The problem at this site is how to cover exposed hydrophobic side chains while accommodating the charges beside them. The target is the catalytic subunit of molybdopterin synthase from Bacillales, and the surface in question offers methionine, proline and tyrosine next to a lysine. All structures and binding outcomes described here are computational predictions, not measurements.

The target sequence is MFEIIATPIDTGKVTEHVMHRNAGAVVTFIGTVRELTGEQKTLYLEYESYVPMATAKLEQIGREIAEKWPGTKSAIVHRIGRLEIGDAAVVIAVSSPHRAHAYEANRHAIERIKEMVPIWKKEHWENGEEWIGNQQGTVAYPTGKPEVDQ

The starting design, a 74-residue minibinder, is PDIKIVAIRKVLKKEFFPDLPDEKMKITRVSDNRFFVEIEAGDFYAEYHEKPDGVEYRFFTEEGKFIMEIFVKR

Predicted starting complex, target first:
């Protein structure tokens, strides 16, 4: 299960997908929308993605995990569209015979998503102002900052 | 055969669409370094940029928004 969806993520379904009889641990990471980013009060976020390429990169991360930690099973679902404070933007579940590998693989997944998956966010702030990442509207980096477009 | 189209197809299959048959990926030259790619999942532009130590591939939506880039070292 490696998906980009425009609807609320079913965290339970993602977690259940990786369960199996030889799993001694399941680790689930939930990336949520928070209200405060430094001094800025976020009203809501918008996530965008080029779905065909983003899905392919999520699947690649799944293969990286399976190769690096044999015996693991993983699932990654990222939500796009408008998200409110507290909504889950991403859910990553990894099962393993041993808990250390489940933790390590889950951390690998979130770091790789930030590095290579073409998902962008636009932040909308308290003062009624709309902040959109870079001038091109999209950058293939998890922060939305235009530092490589320069 | 167009060598940049061959290279773009190879990168797209390796990095994104390994199971997509060649006949389901139509690539048409737009200019010297810009190509239009058509697949069932969606259409996009690919750009081919020679660099001193490899080739930089840049991908853009139909609307012209940057998607991502891939660098293939020589």
């Amino acid at each position: 299960m490696f998906e980009i969806i425009a609807t609320p993520i079913d965290t339970g379904k993602v977690t259940e997908h990786v369960m199996h009889r030889n799993a001694g641990a399941v680790v689930t990471f939930i990336g949520t929308v928070r209200e405060l980013t430094g001094e800025q009060k976020t009203l809501y976020l918008e996530y965008e993605s080029y779905v065909p390429m983003a899905t392919a990169k999520l699947e690649q991360i799944g293969r990286e995990i399976a190769e690096k930690w044999p015996g693991t099973k993983s699932a990654i679902v990222h939500r796009i569209g408008r998200l409110e404070i507290g909504d889950a933007a991403v859910v990553i579940a990894v099962s393993s015979p041993h808990r250390a590998h489940a933790y390590e693989a889950n951390r690998h997944a979130i770091e790789r998503i930030k590095e290579m998956v073409p998902i962008w966010k636009k932040e909308h702030w308290e003062n009624g102002e709309e902040w959109i990442g870079n001038q091109q509207g999209t950058v293939a980096y998890p922060t939305g900052k235009p530092e490589v477009d320069q | 055969p167009d060598i940049k189209i061959v290279a773009i197809r190879k990168v797209l299959k390796k990095e994104f669409f390994p199971d997509l048959p060649d006949e389901k990926m139509k690539i048409t030259r737009v200019s010297d370094n810009r190509f239009f790619v058509e697949i069932e999942a969606g259409d996009f532009y690919a750009e081919y940029h020679e660099k001193p130590d490899g080739v930089e591939y840049r991908f853009f939506t139909e609307e012209g928004k940057f998607i991502m880039e891939i660098f293939v070292k020589r």

At the start, binder Phe16, Phe44, Phe59 and Ile67 gather around Met53 on a target helix, while binder Phe17 and Ala41 lean on the neighbouring Pro52. Binder Glu15 forms a salt bridge with target Lys57.

The first round tries M68W on the binder's fifth strand, where the methionine rests against target Pro118. The predicted association is strongly disfavored relative to the starting design. No reliable bound arrangement emerges, so I can only suspect that a rigid indole will not fit where a flexible methionine does. Met68 stays.

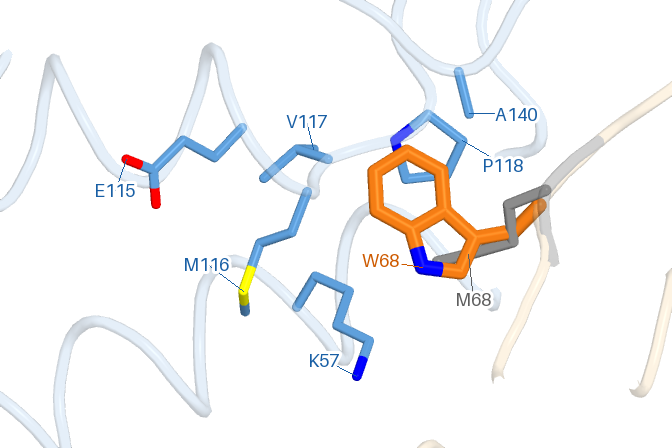
M68W is overlaid on the earlier pose near target Met116, Val117 and Pro118, with the old side chain gray, the new one orange and target residues blue. In every panel, a dashed line is a polar contact in that particular model; only those that persist from model to model count as bonds in the text.

Round two makes D43K on the third strand, where the aspartate has a backbone hydrogen bond to target Tyr50. My read of the prediction is a probable gain in affinity, and D43K is carried forward. Lys43 keeps the bond as the binder repositions. The reversed charge may suit the surroundings, but no new contact explains the gain.

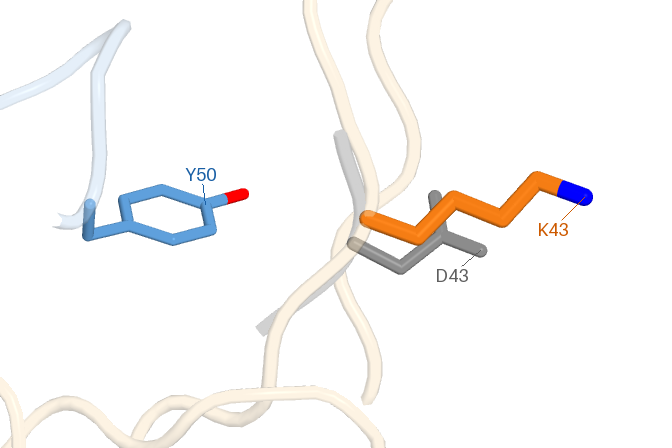
D43K is shown beside target Tyr50.

Round three combines F44I and F59M, on the third and fourth strands. Both rings touch target Met53, and Phe44 also meets target Tyr50. Swapping in the pair is expected to leave a much weaker binder, so both are dropped. Ile44 retains only Tyr50, Met59 still reaches Met53, and in the altered pose binder Phe17 loses target Pro52. Aromatic faces probably enclose Met53 better, though I cannot divide the blame.

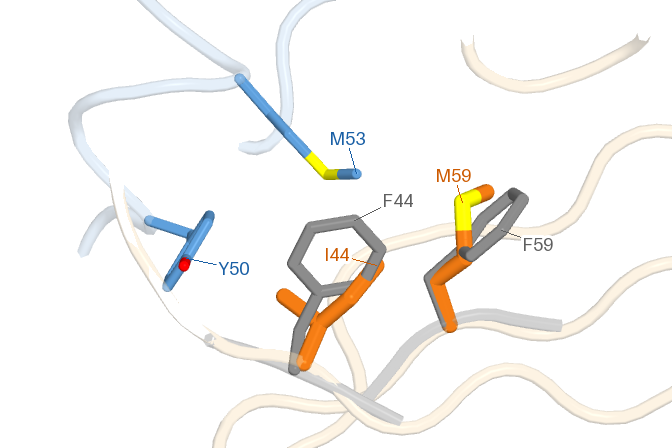
F44I and F59M appear with target Tyr50 and Met53, the old binder overlaid on the new pose.

Round four pairs F17R, in the loop against target Pro52, with I67W, where the fifth strand meets target Tyr50, Met53 and Pro118. With these in place, predicted binding falls sharply, and neither is kept. There is no trustworthy complex to inspect. A charge against proline, crowding by tryptophan, or both could be responsible.

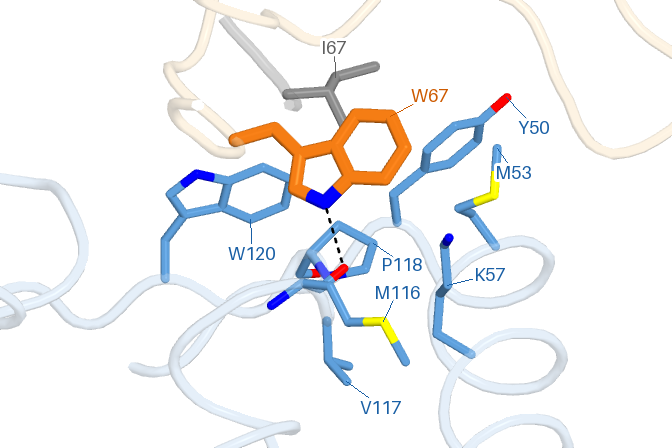
I67W is shown among target Tyr50, Met53, Pro118 and Trp120.

Round five, E69D, shortens a fifth-strand glutamate that has no persistent target contact. The computed association is on par with the best design so far, which keeps Glu69. The pose moves, but the aspartate finds no partner either, presumably why the length matters little.

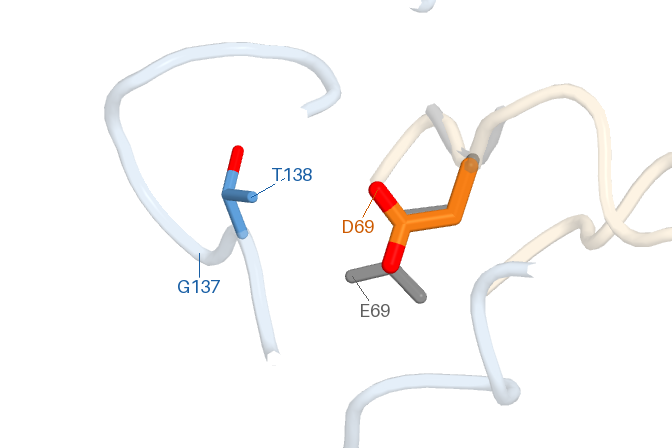
E69D is shown near target Gly137 and Thr138.

Round six brings F66T and I67V. Binder Phe66 lies in a loop against target Gln136, while Ile67 spans target Tyr50, Met53 and Pro118. I read the prediction as a large loss in affinity, and the pair is set aside. In the shifted complex, Val67 keeps the same partners and Thr66 only grazes target Trp120. Both replacements remove nonpolar surface, so either could loosen the packing.

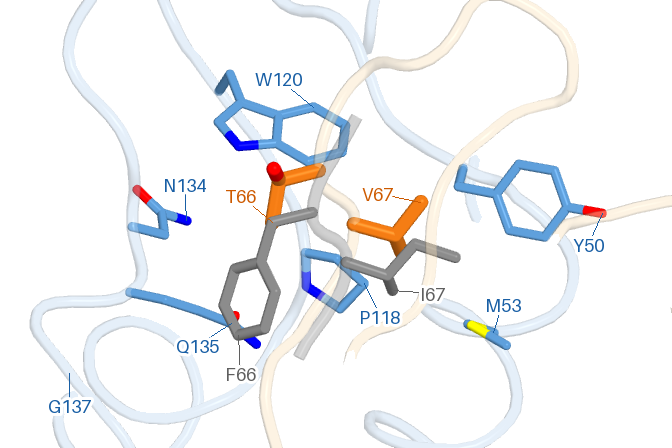
F66T and I67V appear with target Tyr50, Met53, Pro118 and Trp120.

Round seven tests F17I alone, changing the ring that lies on target Pro52. This swap is predicted to make the binder far weaker, so Phe17 remains. The variant has no convincing docked position. Hydrophobicity alone seems insufficient here, perhaps because a branched side chain lacks the reach and flat face that a ring offers proline.

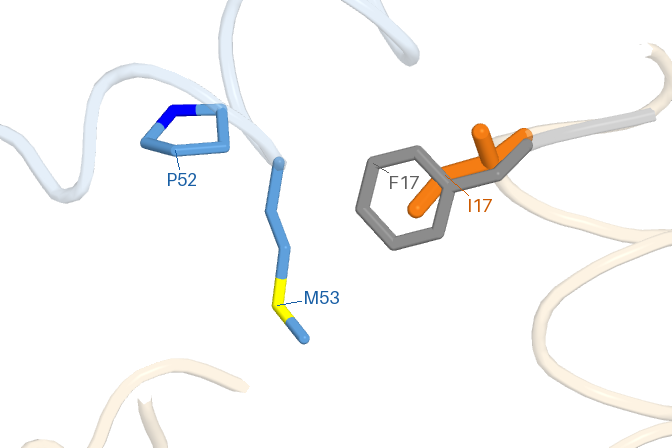
F17I is overlaid on the earlier pose beside target Pro52 and Met53.

Round eight, E69K, reverses the charge of the binder's unengaged glutamate. Modelled binding stays level, and the replacement is not adopted. Although the binder shifts, Lys69 makes no lasting contact, which suggests the target is indifferent to charge at this spot.

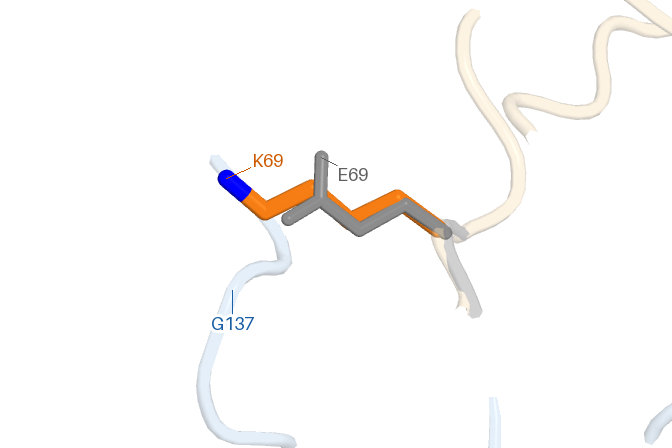
E69K is shown near target Gly137, the old binder overlaid on the new pose.

Round nine couples E15D with F59Q. Glu15, on the first helix, now holds target Lys57 by a backbone hydrogen bond as well as the salt bridge, and Phe59 touches target Met53. The predicted association is heavily disfavored, leaving the best design so far unchanged. As the pose adjusts, Asp15 keeps only the salt bridge, and Gln59 still meets Met53. The cost could come from the shorter acid or from a polar amide against methionine.

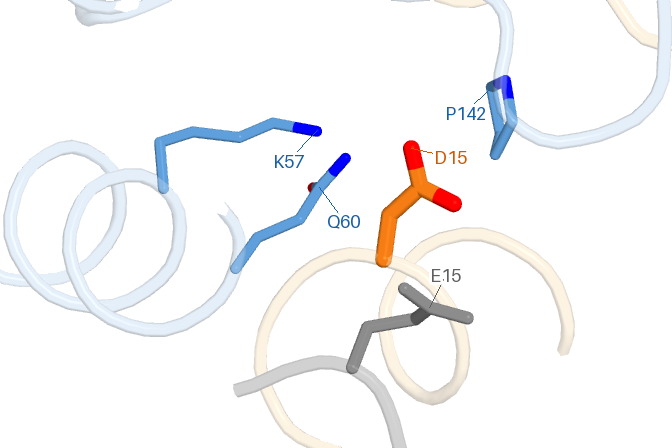
E15D is shown with target Lys57, Gln60 and Pro142.

Round ten joins F59Y, at the ring against target Met53, with E69P, at the glutamate without a partner. My read is a probable gain in computed affinity, and both are carried forward. The binder resettles with Tyr59 on Met53 and Pro69 lacking a steady contact. Tyrosine preserves the aromatic face and proline may restrain the backbone, but the contacts do not say which helps.

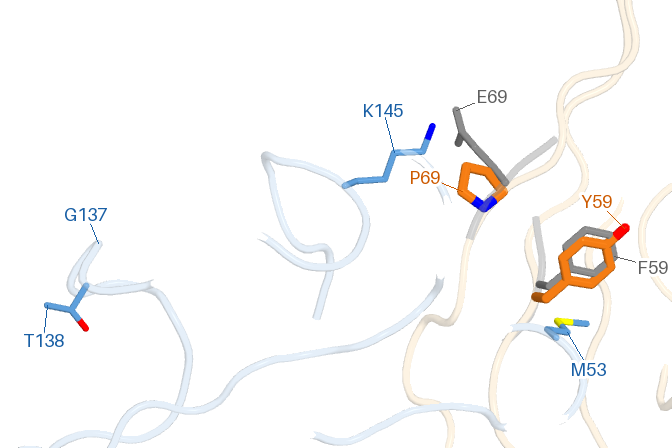
F59Y and E69P appear with target Met53, Gly137, Thr138 and Lys145.

Round eleven tries E40P in a loop together with P69S, and neither old residue consistently touches the target. The swap is expected to give an about equally good binder and is not retained. Pro40 stays unengaged in the new pose, while Ser69 brushes target Val139. Proline at 69 therefore looks dispensable, unless the two replacements offset each other.

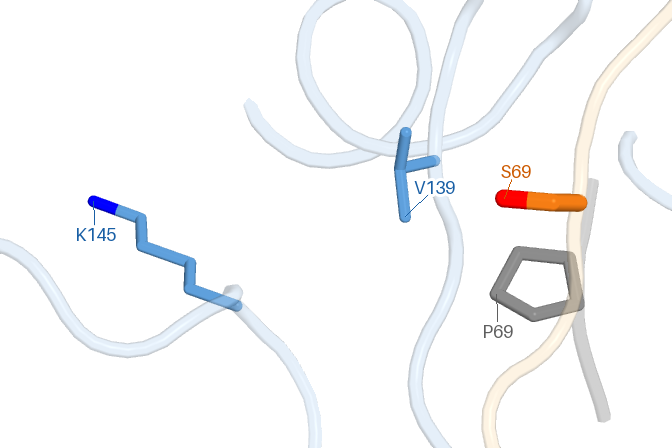
P69S is shown near target Val139 and Lys145.

Round twelve makes F17K, where the ring by now only skims target Pro52 and Met53. Predicted binding falls steeply, and the lysine is discarded. It finds no stable partner, and the binder slides so that its Ala41 leaves Pro52, while its Phe66 and Met68 pick up target Pro146 and Met53, respectively. Those contacts apparently cannot make up for trading a ring for a charge beside a nonpolar patch.

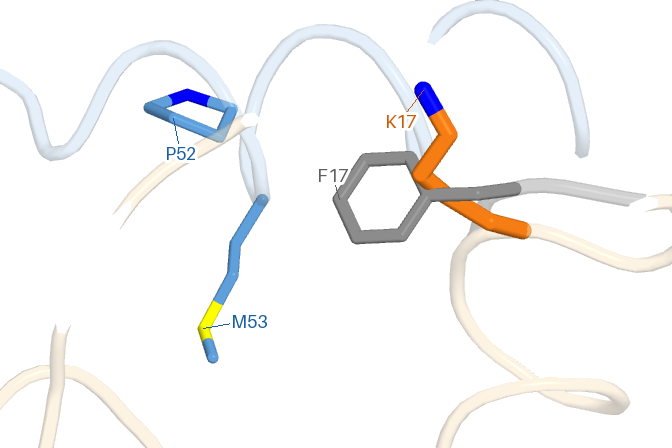
F17K is shown beside target Pro52 and Met53.

Round thirteen, F71K, replaces a fifth-strand ring with no regular target contact. The modelled association is comparable to that of the best design so far, which keeps Phe71. Lys71 is likewise unengaged despite a change in pose, so the position probably lies outside the interface.

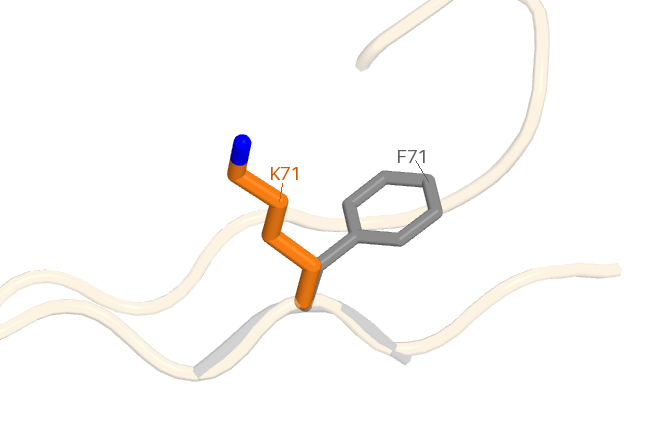
F71K is shown with the old binder overlaid on the new pose and no target residue close enough to draw.

Round fourteen makes F17W, again at the ring lightly touching target Pro52 and Met53. I read the prediction as a gain in affinity, and the replacement is kept. With the binder repositioned, Trp17 lies against target Pro52, Met53 and Ala56. The larger aromatic face likely covers this stretch of helix in a way that isoleucine and the charged side chains cannot.

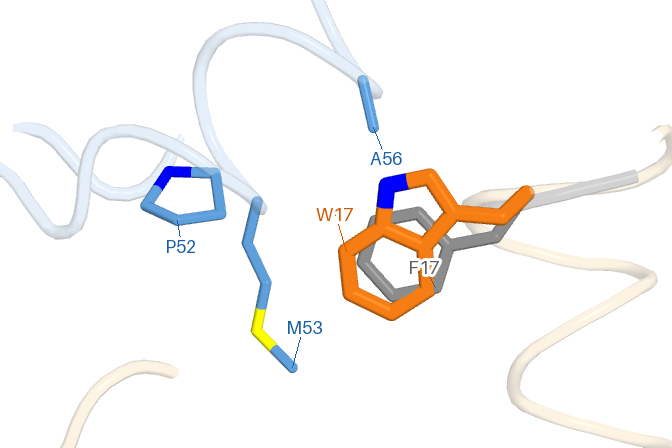
F17W appears with target Pro52, Met53 and Ala56, the old binder overlaid on the new pose.

Round fifteen, E15L, changes the residue that makes both a salt bridge and a backbone hydrogen bond to target Lys57. Swapping in leucine is predicted to weaken the binder greatly, so Glu15 stays. The hydrogen bond survives the accompanying shift, but the salt bridge is gone. The charge pair thus seems important, although round nine shows that keeping it is no guarantee.

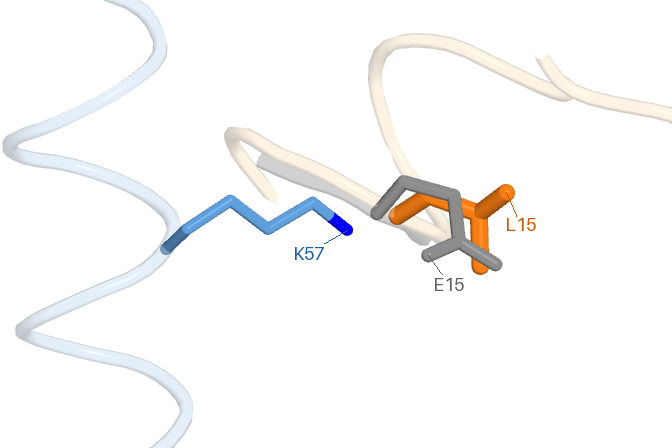
E15L is shown beside target Lys57.

Round sixteen tries G64N at a loop glycine with no sustained target contact. Computed binding holds level, and the glycine is retained. Asn64 does not engage the target either, and the loop presumably has room for it.

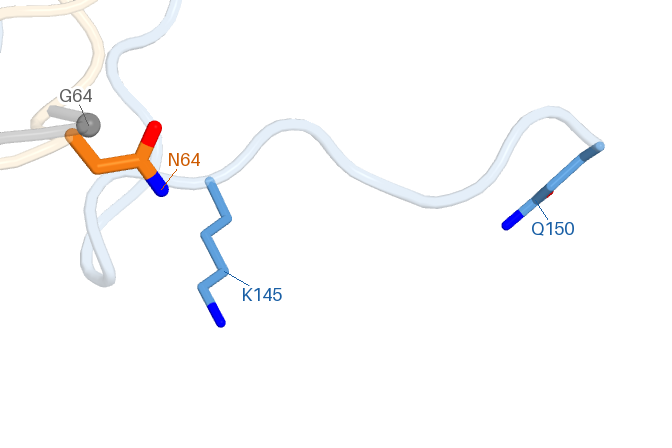
G64N is shown near target Lys145 and Gln150.

Round seventeen combines E56D and F60Q on the fourth strand, where Glu56 just reaches target Tyr141 and Phe60 has no steady partner. The predicted association is on par with the best design so far, and neither is adopted. The new residues make no lasting contacts, and binder Lys65 comes off target Trp120, suggesting that these peripheral interactions contribute little.

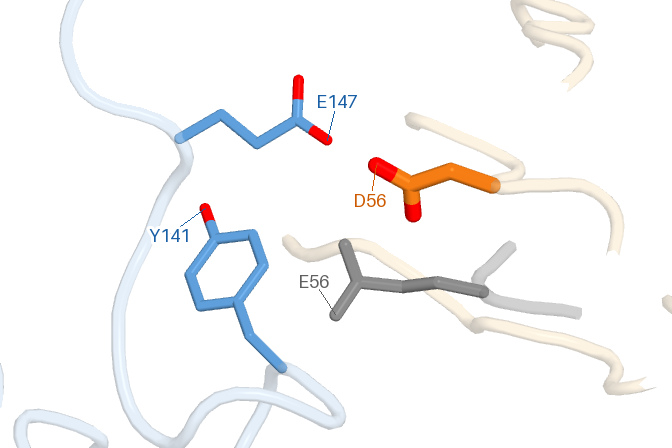
E56D is shown near target Tyr141 and Glu147.

The best design overall comes from round fourteen and carries D43K, F59Y, E69P and F17W. It is predicted to bind far better than the start, with a confidently modelled interface.

Its sequence is PDIKIVAIRKVLKKEFWPDLPDEKMKITRVSDNRFFVEIEAGKFYAEYHEKPDGVEYRYFTEEGKFIMPIFVKR

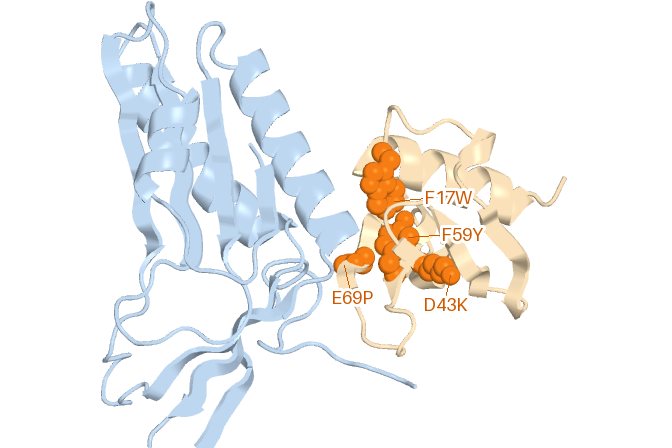
The whole final complex is shown with the target pale blue, the binder pale orange and side chains that differ from the start as orange spheres.

The predictions favor a binder that wraps target Tyr50, Pro52 and Met53 in broad, mostly aromatic side chains. The clearest preference is at binder position 17, where tryptophan beats phenylalanine, and isoleucine and lysine fare much worse. Binder Phe16, Phe44, Tyr59 and Ile67 complete the enclosure of Met53, although Phe16 is never varied and the others change only in pairs. Beside this patch, the models favor glutamate at binder position 15 to pair with target Lys57, and methionine over tryptophan at 68 against target Pro118. They also prefer lysine to aspartate at 43, for reasons the contacts leave open.

Binder positions 40, 56, 60, 64, 69 and 71 appear tolerant of the replacements tried. On the computed evidence, the changes to avoid are removing the acid that faces target Lys57, adding bulk against target Pro118, and trading the central rings for smaller, polar or charged side chains.